Side-chain substitutions in a nanobody against a bacterial thioredoxin-like fold protein

A site that mixes exposed hydrophobic side chains with charged ones poses a chemical problem: a binder has to cover the greasy surface without burying charges unpaired or meeting them with like charges. On this bacterial thioredoxin-like fold domain-containing protein, aromatic, proline and aliphatic residues lay among several carboxylates and a lysine. The binder was a 117-residue nanobody, and numbering runs sequentially along each chain, not by an antibody scheme. All structures and binding outcomes were computed, not measured.

Target sequence: MLKQITLAASMVLAGAQMALAEMQLVMVEQPGCAYCAAWNDEIAPAYPNTAEGRFAPLVRADLHIGPPKGVEYARRVNFTPTFILIDNGAEVARIEGYPGEDFFWPIFAKLLQDHSGFEPVGN

Starting nanobody: EVQLVESGGGLVQPGRSLTLSCAASGFTLAFSYAGWYRQAPGKQRELVAAIHGSMELYADSVKGRFTISRDNAKNSIYLQMNSLRPEDTALYYCAAGDPSTPLRTYWGQGTQVTVSS

Co-folded model of the target and the binder:
């Protein structure tokens, strides 16, 4: 009964866990970056509680230190912030700069749709 | 003072074309994310197309039919709308992020596009 409840609850809750398993959003940042600060003020507090943020958990990286372990960028990062969508350790898309809330969310949702099974409607 | 002024909307028959224009003043579009949103009656405002540098992004519903472009000399963006359909009927807004105020999106007043026989 507990194992079935865990599997059934994990099938309901594990649908959420399985949706979180493979994708990451890497935010490449550096000290003194004003647009990084703007994203941290406007987006970061809510990000883990959005469907997008649960699907692609945030990972922070420093511009000068380089990619997190197990992560490969498709090309050099020349801007901060740069948001890199990672599928199983490899870059599939990026957003260079922070374009504000009104542009960030629809662009990011479109990139998730194009590179995964993400559904942007129904949060 | 930042301004975005749209033009080019109107009433057209299905299958026809329109070009929307948006002129910006008070900041330089070349360094901004800019784009077109639309809002149909009873629906939420949705992004139609965005441009930044060489990046162009389109909603699936308009891909292949609409083209966004930028003319830096005129500080303007455009939306070429081909093969218009009744479901493209909406109020179309130009939008841009001012590089000096990343917390704000600036919006035009909107231009109406109506596709009807």
């Amino acid at each position: 009964m507990l194992k079935q409840i865990t599997l059934a609850a994990s099938m309901v809750l594990a649908g959420a866990q399985m949706a979180l398993a493979e994708m990451q959003l890497v935010m490449v940042e550096q000290p003194g970056c004003a647009y990084c600060a703007a994203w941290n003020d406007e987006i970061a507090p809510a990000y883990p509680n959005t469907a997008e943020g649960r699907f692609a958990p945030l990972v922070r990286a420093d511009l000068h230190i380089g990619p997190p372990k197990g992560v490969e960028y498709a090309r050099r990062v020349n801007f901060t912030p740069t948001f890199i969508l990672i599928d199983n350790g490899a870059e599939v898309a990026r957003i260079e700069g922070y374009p504000g809330e009104d542009f960030f969310w629809p662009i990011f949702a479109k990139l998730l749709q194009d590179h995964s099974g993400f559904e942007p409607v129904g949060n | 003072e930042v301004q975005l002024v749209e033009s080019g909307g109107g009433l057209v028959q299905p299958g026809r074309s329109l070009t929307l224009s948006c002129a910006a003043s008070g900041f330089t579009l070349a360094f901004s994310y800019a784009g077109w949103y639309r809002q149909a009656p009873g629906k939420q405002r949705e992004l139609v197309a965005a441009i930044h540098g060489s990046m162009e992004l389109y909603a699936d519903s308009v891909k292949g039919r609409f083209t966004i472009s930028r003319d830096n000399a005129k500080n303007s963006i455009y939306l070429q709308m081909n093969s218009l359909r009744p479901e493209d009927t909406a109020l179309y807004y130009c939008a841009a992020g001012d590089p000096s105020t990343p917390l704000r999106t600036y919006w035009g007043q909107g231009t109406q596009v109506t596709v009807s026989s």

In the starting model, binder Y33, Y37, A50, A95 and T105 surrounded target F103, while binder Y37 and T105 hydrogen-bonded to target D102. Binder L57 lay against target I107 and K110, and binder D60 formed a salt bridge with that lysine. Each step made substitutions in the parent sequence, meaning the best nanobody up to that point.

1. Incorporating Y33F+A34I+A96Y was predicted to reduce affinity sharply. Without its hydroxyl, binder residue 33 in CDR1 lost a hydrogen bond to the backbone of target E96, although it gained contact with target I95 and G97. Binder positions 34 and 96 still only grazed target F103, and binder P102 left target Y35. The contacts did not single out a cause.

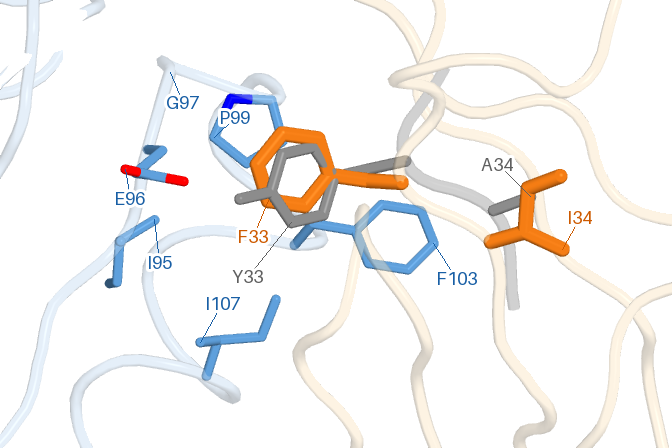
Y33F and A34I near target E96, P99 and F103, with old side chains gray, new ones orange and target residues blue. Here and below, any dashes link polar atoms that lie close in one sampled model; the text counts only contacts that most of the models share.

2. As far as predicted binding went, S54T was about neutral. This CDR2 position made no lasting contact with the target as serine or threonine, so the added methyl group presumably had nothing to cover. The parent sequence kept its serine.

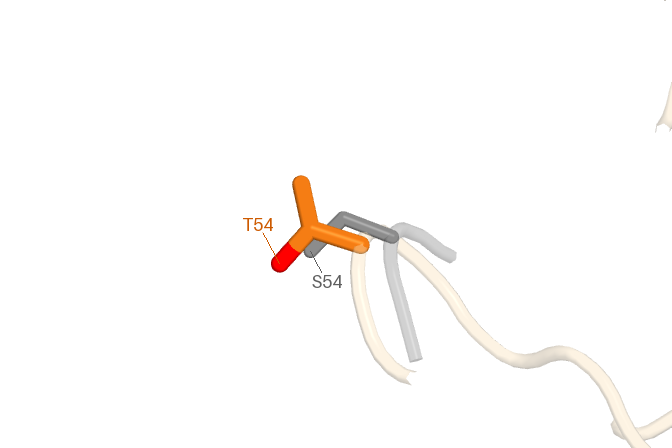
S54T, with no target residue close enough to be drawn.

3. Engineered into the parent sequence, T105D greatly loosened modelled binding. The CDR3 threonine had hydrogen-bonded to target D102 and rested against it and target F103, whereas the variant could not be placed reliably. Aspartate probably replaced a hydrogen-bond donor with a negative charge facing another carboxylate.

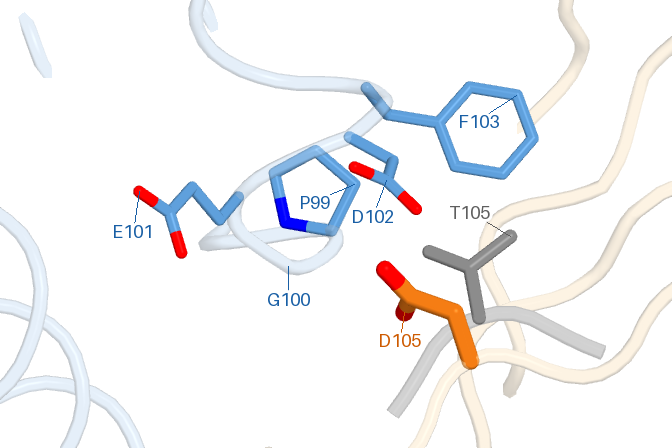
T105D beside target E101, D102 and F103.

4. For G35L+L103Y+T105H, the computed call was much weaker binding, and no dependable complex emerged. Binder G35 had lain at the edge of target F103, and binder L103 had skimmed target A38 and E42. Leucine may have crowded the phenyl ring, or histidine may have disturbed the bond to target D102, but these effects were not separated.

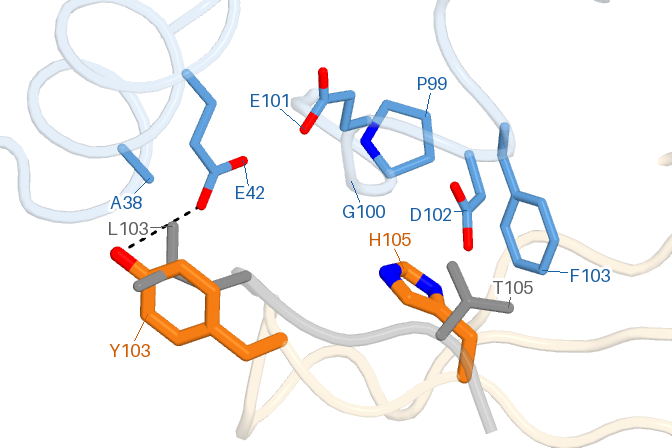
T105H and L103Y with target A38, E42, D102 and F103.

5. Carrying G35N+L57M+P99L+L103R, the binder was expected to attach far less firmly. The set altered the CDR2 leucine that covered target I107 and K110, along with the CDR3 proline whose backbone bonded to target Y35. It also put a polar side chain near target F103. With the variant's placement uncertain, no one substitution could be blamed.

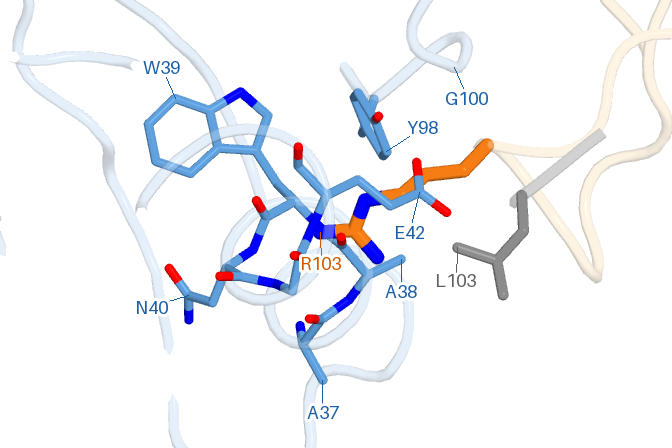
L103R, with the variant laid onto the earlier design's pose, near target A38, D41, E42 and Y98.

6. G35E+L57F+Y58N was annotated as strongly affinity-reducing in the prediction, which found no convincing arrangement. Glutamate at binder position 35 would have brought a charge close to target F103, a plausible penalty. The larger ring at binder position 57 or the loss of binder Y58, which had brushed target K110, could also have mattered.

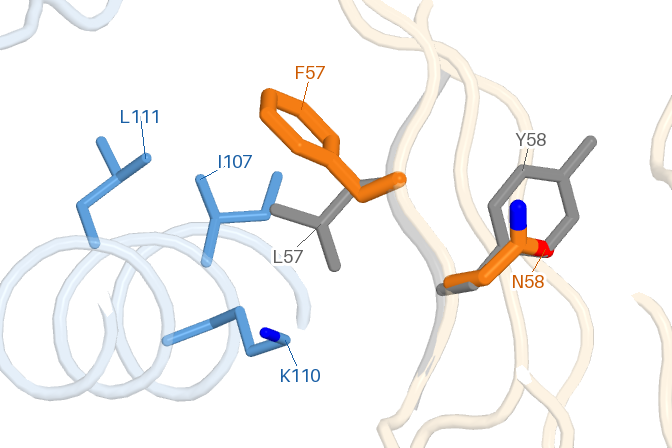
L57F and Y58N, overlaid on the earlier design's pose, with target I107, K110 and L111.

7. Incorporating G97T+P99D+P102I was predicted to boost affinity. In CDR3, T97 packed against target P99 and F103, where glycine had offered almost nothing. Binder D99 kept the hydrogen bond to target Y35, which used the binder's main chain, while binder I102 gave up the proline's contact with that tyrosine. The new threonine packing was a plausible source of the gain, though it was not tested alone. All three substitutions entered the parent sequence.

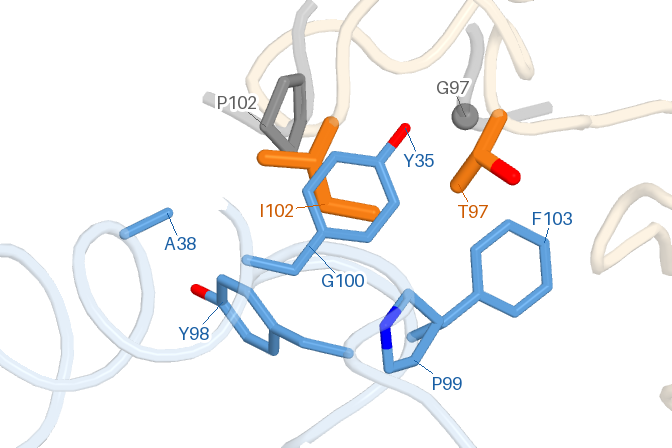
P102I and G97T with target Y35, P99 and F103.

8. For modelled binding to the target, Y33H+A95G+L103F was highly detrimental, and the complex became uncertain. Histidine offered a smaller, more polar ring to target P99, F103 and I107, and glycine removed the binder methyl group that had met target F103. Both could have thinned the hydrophobic contact, whereas binder L103 had been only marginally involved.

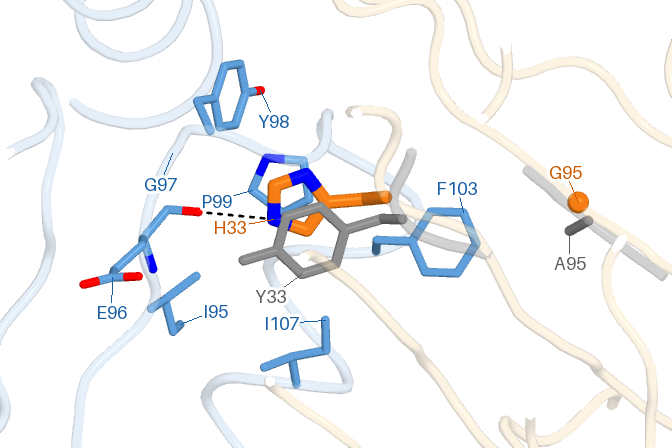
Y33H and A95G near target E96, P99, F103 and I107.

9. Introduced into the parent sequence, M55F tightened predicted binding. The CDR2 methionine had scarcely reached target I107, but phenylalanine packed against it, suggesting that a rigid ring covered this aliphatic side chain better than a flexible chain did. Elsewhere, binder L103 gained contact with target P99, and binder Y33 lost its packing against target F103. F55 was carried forward.

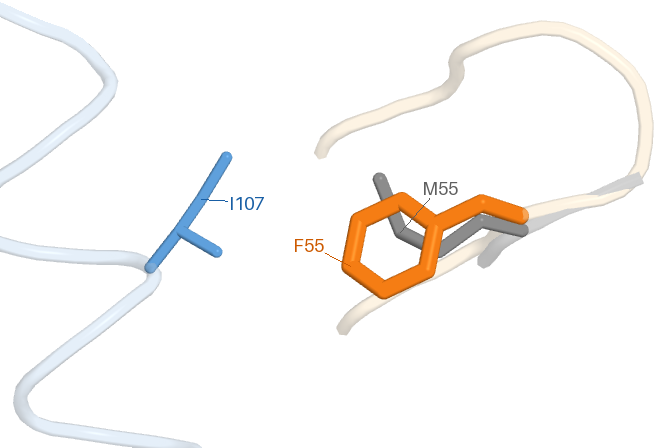
M55F beside target I107.

10. The computed call for Y33N was binding far weaker than that of the parent sequence. Tyrosine had bonded to the backbone of target E96 while covering target P99 and I107, and the asparagine variant found no reliable position. A short amide can form hydrogen bonds, but it probably lacked the ring's reach and nonpolar surface.

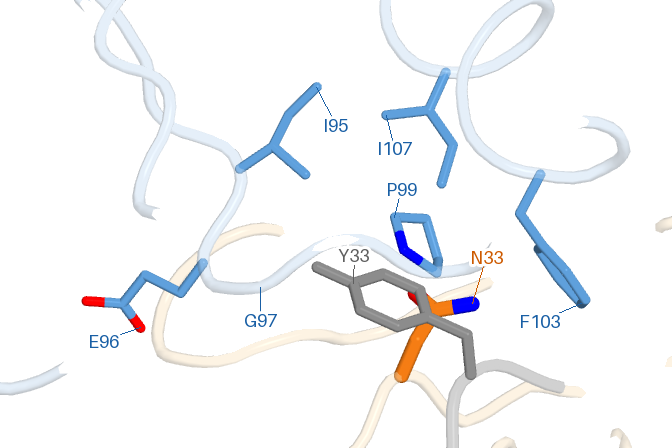
Y33N with target I95, E96, P99 and I107.

11. With Y58D+D99W+L103V+T105H, the binder was predicted to hold the target much less firmly. Binder L103 had spanned target Y35, Y98, P99 and G100, of which valine reached only Y98. Binder H105 touched target G100 and D102 but lacked the threonine's hydrogen bond, and binder L57 lost target L111. Binder D58 stayed peripheral. New contacts from binder W99 to target G97 and from binder Y33 to target F103 evidently did not compensate.

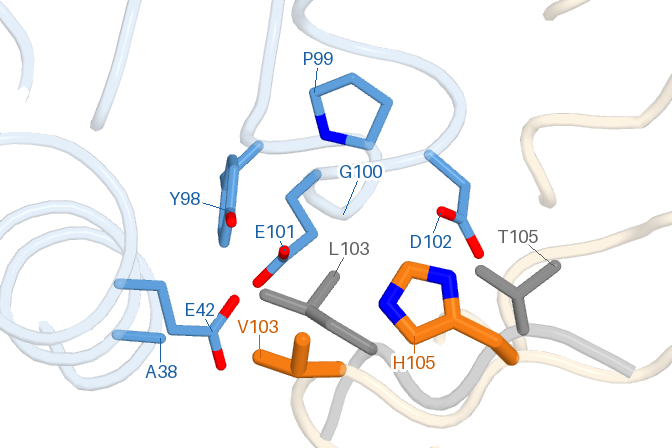
L103V and T105H near target Y98, P99, G100 and D102.

12. The prediction marked Y33T+D99Y+L103W as strongly affinity-reducing. The new CDR3 aromatics packed broadly around target Y35 and Y98, but binder T33 lost target I107 and the bond to target E96, which binder H52 took over. Binder F55 also shifted from target I107 to L111. Uncovering that isoleucine may have cost more than the added contacts returned.

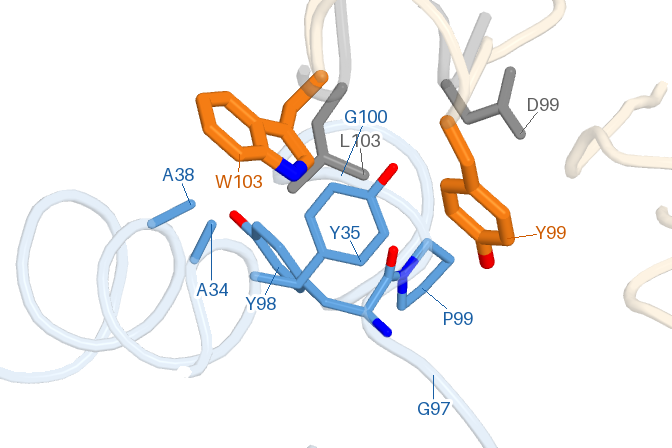
L103W and D99Y with target A34, Y35, A38 and Y98.

13. Incorporating Y33W was expected to leave affinity about unchanged. Tryptophan lost the hydrogen bond to target E96 but kept target P99 and I107 covered and added target I95, while binder T97 and L103 slipped off target P99. The bond therefore seemed dispensable when a larger ring took the tyrosine's place. The parent sequence stayed as it was.

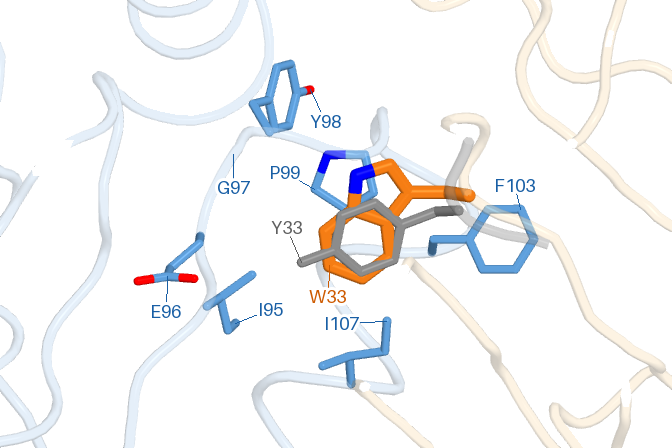
Y33W among target I95, E96, P99 and I107.

14. In terms of computed binding, Y33F+A34L+G53P was very detrimental. Binder F33 touched target I95, G97, P99 and F103 but lost both target I107 and the bond to target E96, and binder L103 left target P99. Binder L34 hardly met the target, and binder P53 had no stable contact. Proline might have strained CDR2, but its effect could not be separated from that of the other substitutions.

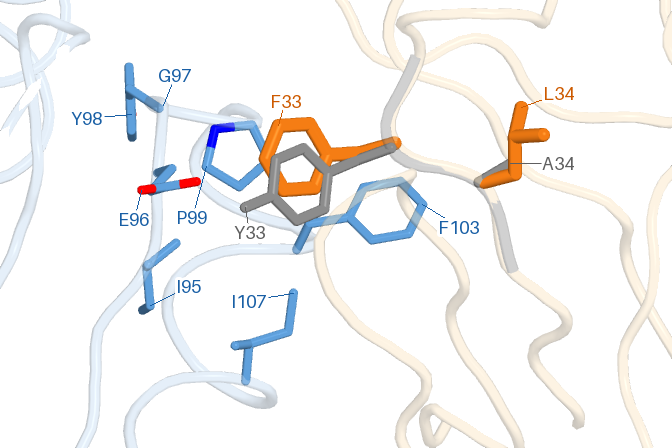
Y33F and A34L near target I95, G97, P99 and F103.

15. Built into the parent sequence, Y33I+A50M+L57E loosened predicted binding severely and left no trustworthy complex. Each substitution carried a plausible cost. Isoleucine removed the CDR1 ring, methionine added bulk where alanine already met target F103, and glutamate put a charge where leucine had covered target I107 and L111, albeit near target K110.

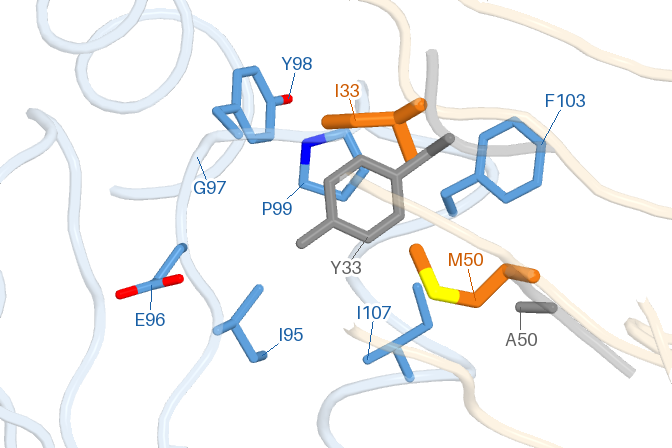
Y33I and A50M with target P99, F103 and I107.

16. For Y33L+F55I+A96W+T97D, the modelled call was greatly weakened binding, with no settled placement. Both binder rings lying against target I107 became aliphatic, and a carboxylate replaced the threonine beside target P99 and F103. Lost packing and a buried charge were reasonable suspects, although the bulky tryptophan at binder position 96 could have contributed.

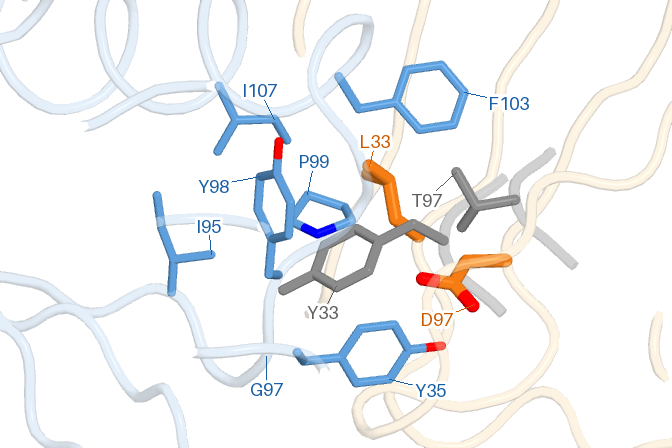
Y33L and T97D near target Y35, P99, F103 and I107.

17. Carrying A34V+G35L+A95V, the binder was expected to attach far less firmly. All three original residues had lain near target F103, with binder A95 packed directly against it, and the variant could not be positioned with confidence. Every replacement was nonpolar and larger, which suggested a shortage of room around that ring.

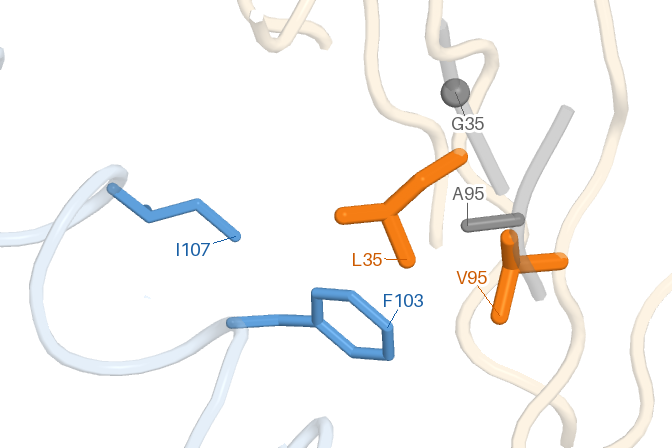
G35L and A95V beside target F103 and I107.

18. F31N+Y33W+A34L+L103G was annotated as affinity-enhancing in the prediction. Binder W33 again traded the bond to target E96 for contact with target I95, while binder N31 and L34 had little or no contact. Binder G103 gave up the leucine's packing, but binder I102 now lay against target Y35, and binder D99 bonded to that tyrosine through its side chain instead of its backbone. Glycine may have let CDR3 resettle. Since Y33W alone had been neutral, the gain apparently needed at least one of its companions, and all four joined the parent sequence.

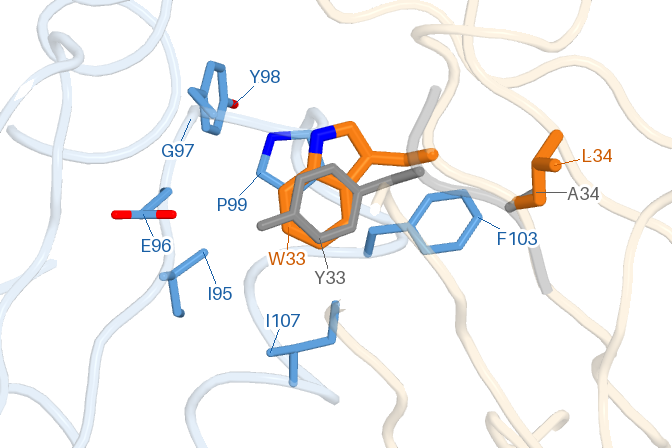
Y33W and A34L with target I95, P99, F103 and I107.

19. Incorporating L34W was predicted to make little difference to affinity. Like leucine, tryptophan at this CDR1 position only grazed target F103, so its extra bulk probably lay away from the interface. The substitution was not kept.

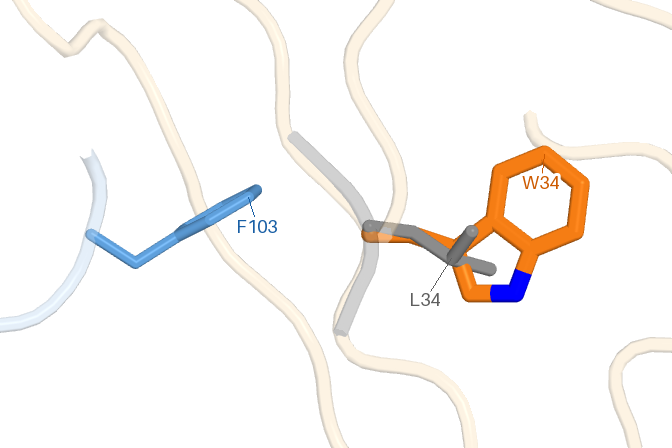
L34W near target F103.

The best design came from step 18 and carried F31N+Y33W+A34L+M55F+G97T+P99D+P102I+L103G. It was predicted to bind far better than the starting nanobody, and its interface was modelled with confidence.

Final nanobody: EVQLVESGGGLVQPGRSLTLSCAASGFTLANSWLGWYRQAPGKQRELVAAIHGSFELYADSVKGRFTISRDNAKNSIYLQMNSLRPEDTALYYCAATDDSTIGRTYWGQGTQVTVSS

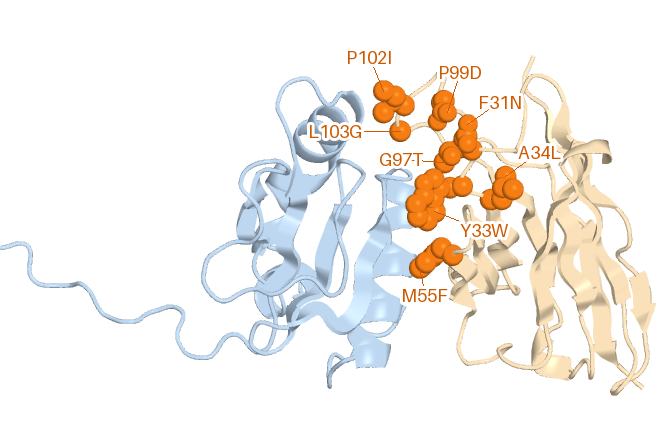
The whole final complex, with the target pale blue, the binder pale orange and side chains that differ from the start shown as orange spheres.

Overall, the predictions favored a close-fitting enclosure for target F103, made from binder Y37, A50, A95 and T97, with G35 at its edge. Variants that enlarged binder position 35, 50 or 95, or brought charge to 35 or 97, all fared badly, although always alongside other substitutions. Next to this enclosure, they favored broad hydrophobic cover: tyrosine or tryptophan at binder position 33 over target P99 and I107, phenylalanine at 55 against target I107, and leucine at 57 along target I107, K110 and L111.

Around the rim, the favored designs kept hydrogen bonds from binder T105 and Y37 to target D102, and the best one met target Y35 with binder D99 and I102. Its framework also supplied L47 against target P106, W107 against target D102, Q44 bonded to the backbone of target N123, and D60 paired with target K110, though none of these positions was varied. The predictions argued most directly against a short polar residue at binder position 33 and an acid at binder position 105, and more tentatively against bulk or charge around target F103.